Engineer: The target is the DUF7344 domain-containing protein from Natronorubrum halophilum.

Target sequence: MSVESMNMTTLDLSLDSMYGILSEPRRRYVLYYFLDNDHANIEELSLQIVAWERHVSVDGVSEEQTQRLTSSLIHTHIPLLADHGLVDYDSRTGDIIIADGFADIRVTANRARSIEEGEVELTGSS

Starting minibinder: SESEESEEEEEEEELERAVERLYKRMREEQEERGMSPEEVKLNEQWLQVLIEAERERLRRRRSQ

Analyst: All structures and binding effects here are computed predictions, not experimental findings.

Engineer: What does L to F at binder position 42 do?

Analyst: It is predicted to be neutral, so the starting design remains the running best. On helix 2, leucine touches target E116, and the larger ring also reaches R28 and I115, without evident benefit.

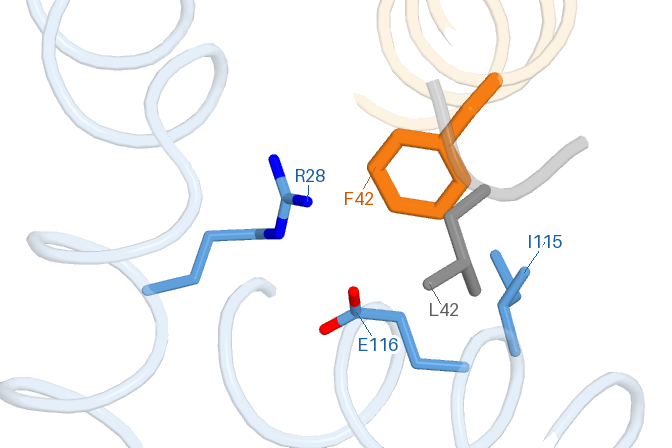
L to F at position 42, with the old side chain gray, the new one orange, and target R28, I115 and E116 blue. The close-ups each come from a single predicted structure, whose polar contacts are dashed; the text goes by what most predictions agree on, which may be fewer bonds.

Engineer: And E to R at position 54?

Analyst: Predicted affinity rises, and this becomes the running best. Both helix 2 side chains rest against target L15, but arginine also donates a hydrogen bond to the backbone of target L13, which glutamate cannot. That may outweigh binder W46 losing contact with target R28.

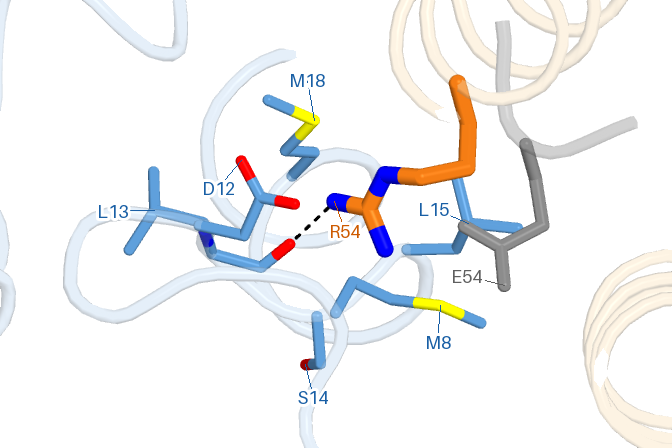
E to R at position 54, near target L13 and L15.

Engineer: What about E to K at position 14, L to M at 50 and R to S at 54?

Analyst: That candidate ranks worse. Binder K14 only grazes target M8, while M50 trades target T108 for L15. Serine loses the backbone bond to target L13, a plausible cause, though not an isolated one.

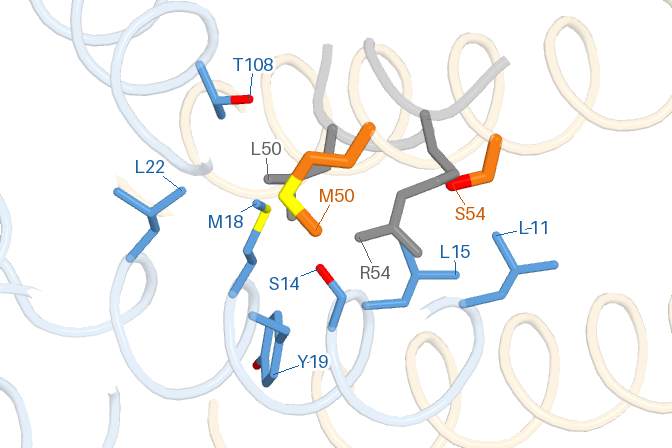
L to M at position 50 and R to S at 54, near target L15, M18 and T108.

Engineer: Next, E to W at position 10, L to E at 22 and L to V at 58?

Analyst: A large predicted loss, with no reliable placement of the binder. Positions 10 and 58 have no lasting target contact in the running best, whereas binder L22, on helix 1, lies against target L15, D16 and Y19. Glutamate probably suits neither those nonpolar surfaces nor the acidic aspartate.

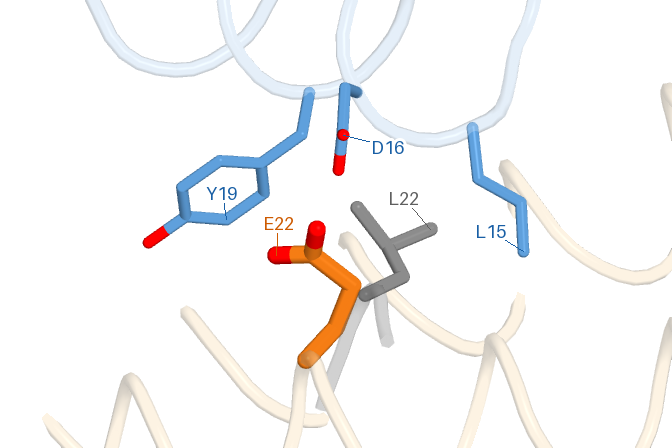
L to E at position 22, near target L15, D16 and Y19.

Engineer: How do A to E at position 18, N to S at 43 and Q to R at 45 fare?

Analyst: They are predicted to be deleterious. Beforehand, binder A18 and N43 skim target L15 and Y19 respectively, and Q45 leans on target I115. New charges near hydrophobic residues could be costly, but the resulting complex is too uncertain to tell.

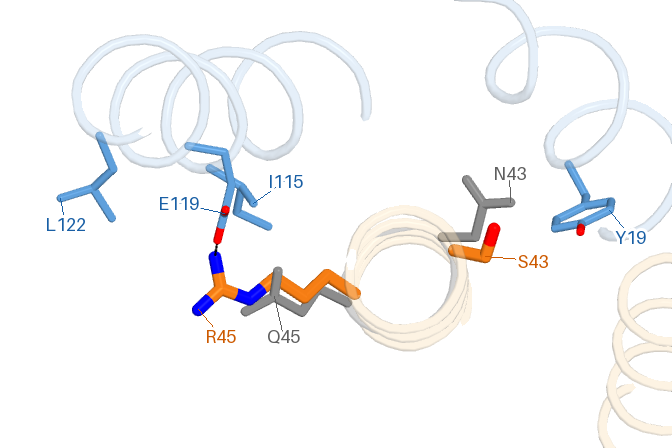
Q to R at position 45 and N to S at 43, near target Y19 and I115.

Engineer: What about L to F at position 42 with W to L at 46?

Analyst: Predicted affinity rises sharply, and both changes enter the running best. Binder F42 extends from target I115 to R28, A112 and E116. One helical turn along, L46 keeps tryptophan's contacts with target Y19, L22 and S23 but gives up A112. Binder L47 gains target Y19, while V49 and L50 lose target T108. Since F42 alone is neutral in the starting design, the smaller residue may fit better itself or make room for the ring.

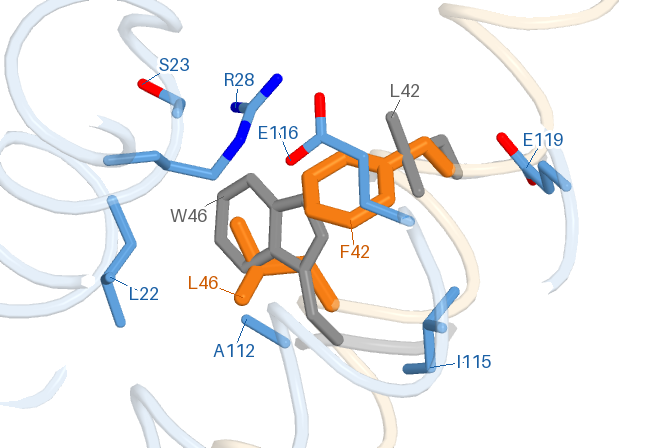
W to L at position 46 and L to F at 42, near target L22, S23, R28 and I115.

Engineer: Then L to F at position 22, R to H at 25 and L to M at 50?

Analyst: This is expected to be a much weaker binder. On helix 1, F22 loses target L15, and the shorter, mostly uncharged histidine loses arginine's salt bridge and backbone hydrogen bond to target D16. Binder R21 picks up D16 and M50 adds target L15, apparently without compensating. No single change can be blamed.

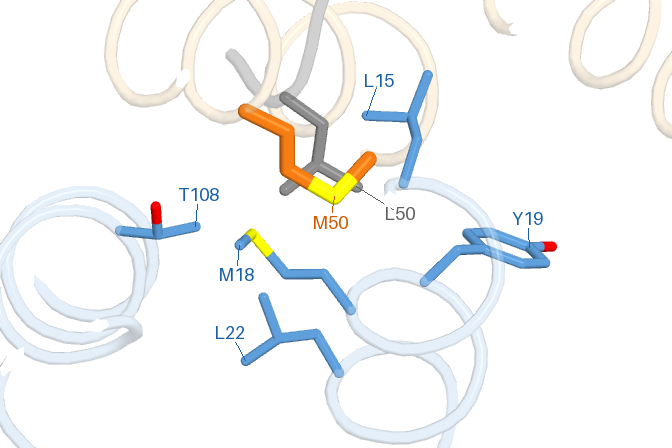
L to M at position 50, near target L15, M18 and Y19.

Engineer: And M to L at position 26, L to E at 50 and R to L at 54?

Analyst: It ranks far worse. Position 26 still touches target Y19. Binder E50 leaves Y19, forming a hydrogen bond to target T108 and a salt bridge to R111, while L54 loses the bond to target L13. The binder shifts, and the new polar contacts seem a poor substitute for the old fit.

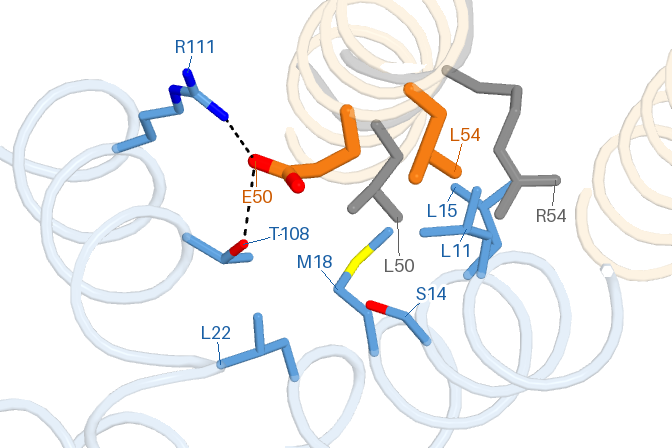
L to E at position 50 and R to L at 54, near target L15, M18, T108 and R111.

Engineer: What happens with L to V at position 22 and F to M at 42?

Analyst: Predicted affinity holds about level, so the running best stands. Valine keeps target L15 and Y19, and methionine keeps target R28, I115 and E116 while losing A112. Both remain hydrophobic, which may explain the tolerance.

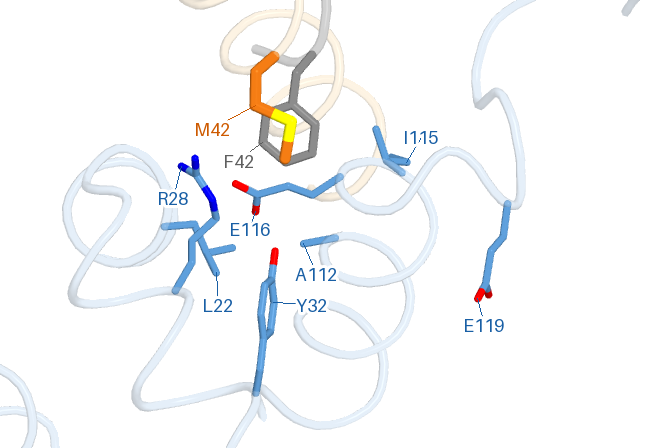
F to M at position 42, near target R28, I115 and E116.

Engineer: How about A to Q at position 18, L to I at 47 and R to K at 57?

Analyst: A predicted gain, and all three join the running best. On helix 1, the longer glutamine settles against target L15, which alanine hardly reaches. Binder I47 retains target Y19, while K57 loses arginine's salt bridge to target D12. Better coverage of L15 may help, but its share is unknown.

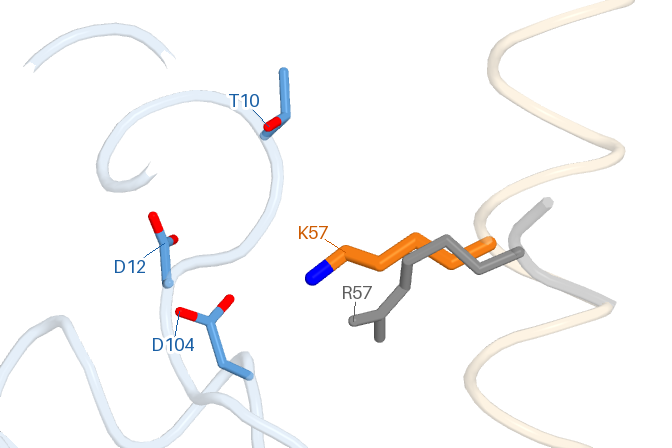
R to K at position 57, near target T10, D12 and D104.

Engineer: Next, N to L at position 43, A to M at 53 and S to A at 63?

Analyst: This ranks about the same and is not kept. On helix 2, position 43 trades target Y19 for S23, M53 reaches target V107, and position 63 still has no stable contact. The salt bridge to target R111 passes from binder E56 to E52.

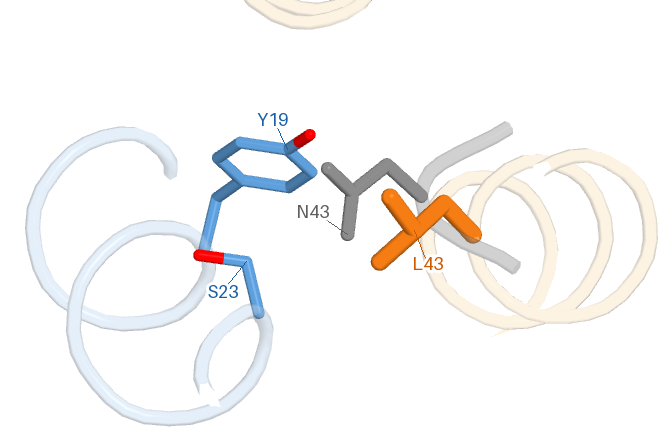
N to L at position 43, near target Y19 and S23.

Engineer: And just N to L at position 43 with A to M at 53?

Analyst: Also neutral in the predictions, and not kept. Leucine now touches target Y19 and S23, and methionine target V107 and T108. However, binder L46 loses Y19 and S23, so packing may simply be redistributed.

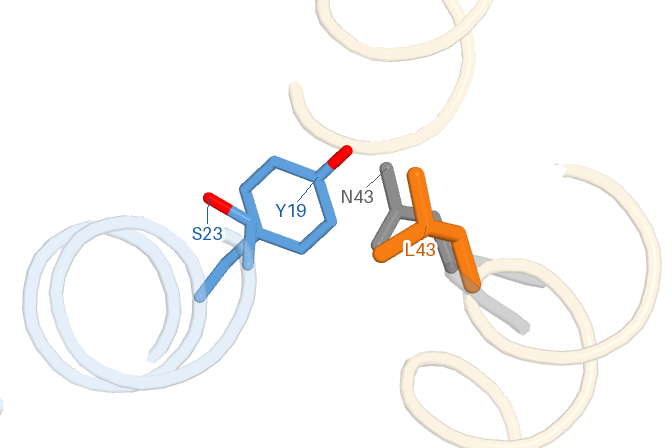
N to L at position 43, beside target Y19 and S23.

Engineer: What about Q to L at position 45 and L to P at 46?

Analyst: Predicted affinity falls steeply, and no dependable bound arrangement emerges. In the running best, Q45 meets target I115, and L46 meets target Y19, L22 and S23. Proline lacks the backbone amide hydrogen that a helix relies on, so it likely disrupts helix 2, though L45 could contribute.

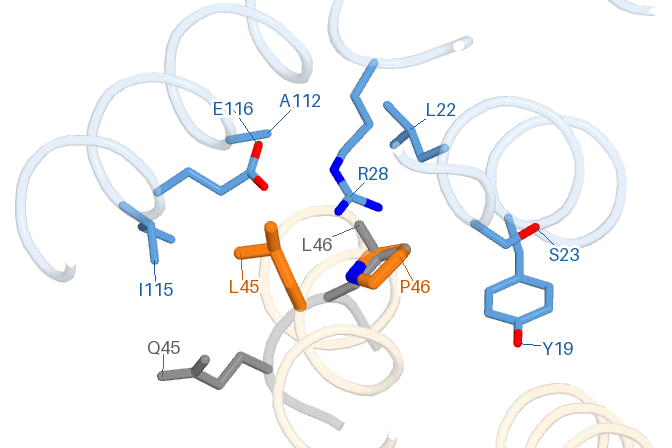
L to P at position 46 and Q to L at 45, near target Y19, L22, S23 and I115.

Engineer: What does E to Q at position 29 do?

Analyst: It is predicted to be neutral, so E29 stays. This helix 1 position hydrogen bonds to target Y19 either way, suggesting its charge is dispensable. Glutamine's added bond to target S23 brings no evident advantage.

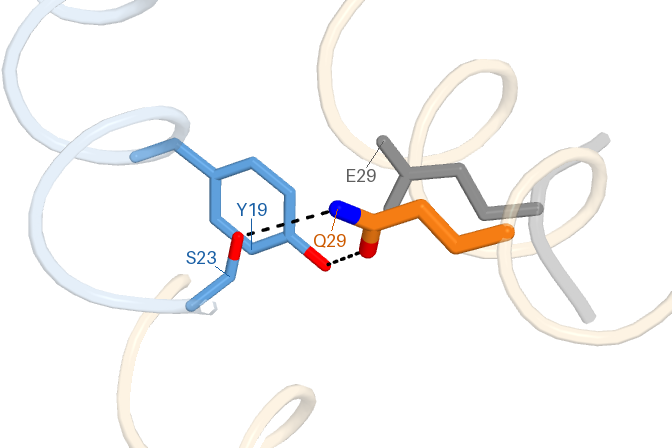
E to Q at position 29, near target Y19 and S23.

Engineer: And A to M at position 53 alone?

Analyst: Predicted affinity is essentially unchanged, so A53 stays. Alanine brushes target T108 and R111, whereas methionine lies against V107 and T108. Binder E52 again replaces E56 opposite target R111. The contacts do not explain why the extra packing earns nothing.

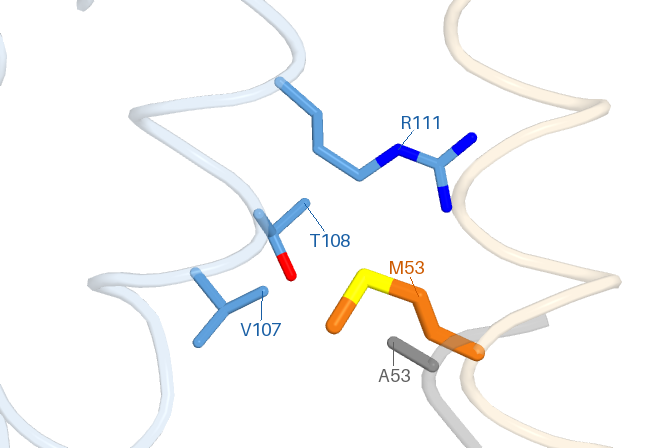
A to M at position 53, near target V107, T108 and R111.

Engineer: How about F to I at position 42 and R to D at 54?

Analyst: That is a large predicted loss. Isoleucine keeps target E116 but loses R28 and I115, aspartate cannot donate the bond to target L13, and the binder shifts. Either change, or both, could be responsible.

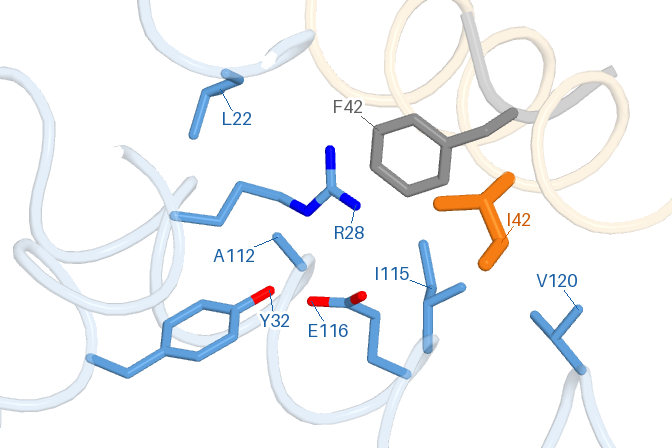
F to I at position 42, near target R28, I115 and E116.

Engineer: Which design is best overall?

Analyst: The one carrying A to Q at position 18, L to F at 42, W to L at 46, L to I at 47, E to R at 54 and R to K at 57. Its interface is confidently modelled, and it is expected to be a much stronger binder than the start.

Final sequence: SESEESEEEEEEEELERQVERLYKRMREEQEERGMSPEEVKFNEQLIQVLIEARREKLRRRRSQ

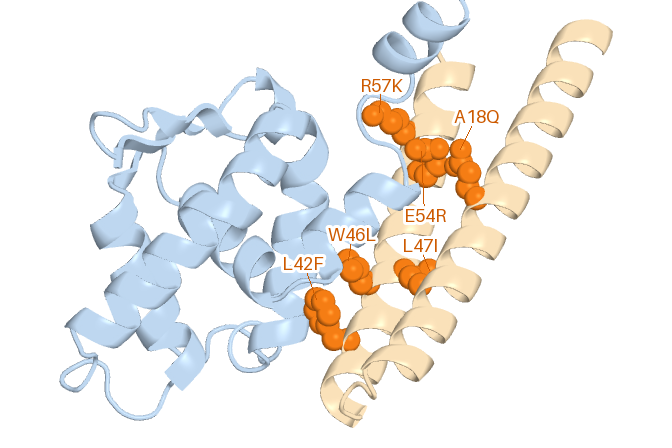
The final complex, with the target pale blue, the binder pale orange and side chains that differ from the start as orange spheres.

Engineer: What does this target want from a binder?

Analyst: The predictions favor hydrophobic side chains at binder positions 22, 26, 46, 47 and 50, covering target Y19 and neighbouring L15, M18 and L22. They favor phenylalanine at 42, against target R28, I115 and E116, paired with leucine rather than tryptophan at 46. Methionine at 42 with valine at 22 appears tolerated.

Around that core, they favor R54 bonding to the target L13 backbone, R25 pairing with target D16, and glutamate or glutamine at 29 bonding to target Y19. Glutamine at 18 may help, while extra hydrophobicity at 43 and 53 adds nothing evident.

They argue against acidic residues at 22 or 50, proline at 46, and replacing arginine at 25 or 54, though these warnings come mostly from candidates with several changes at once.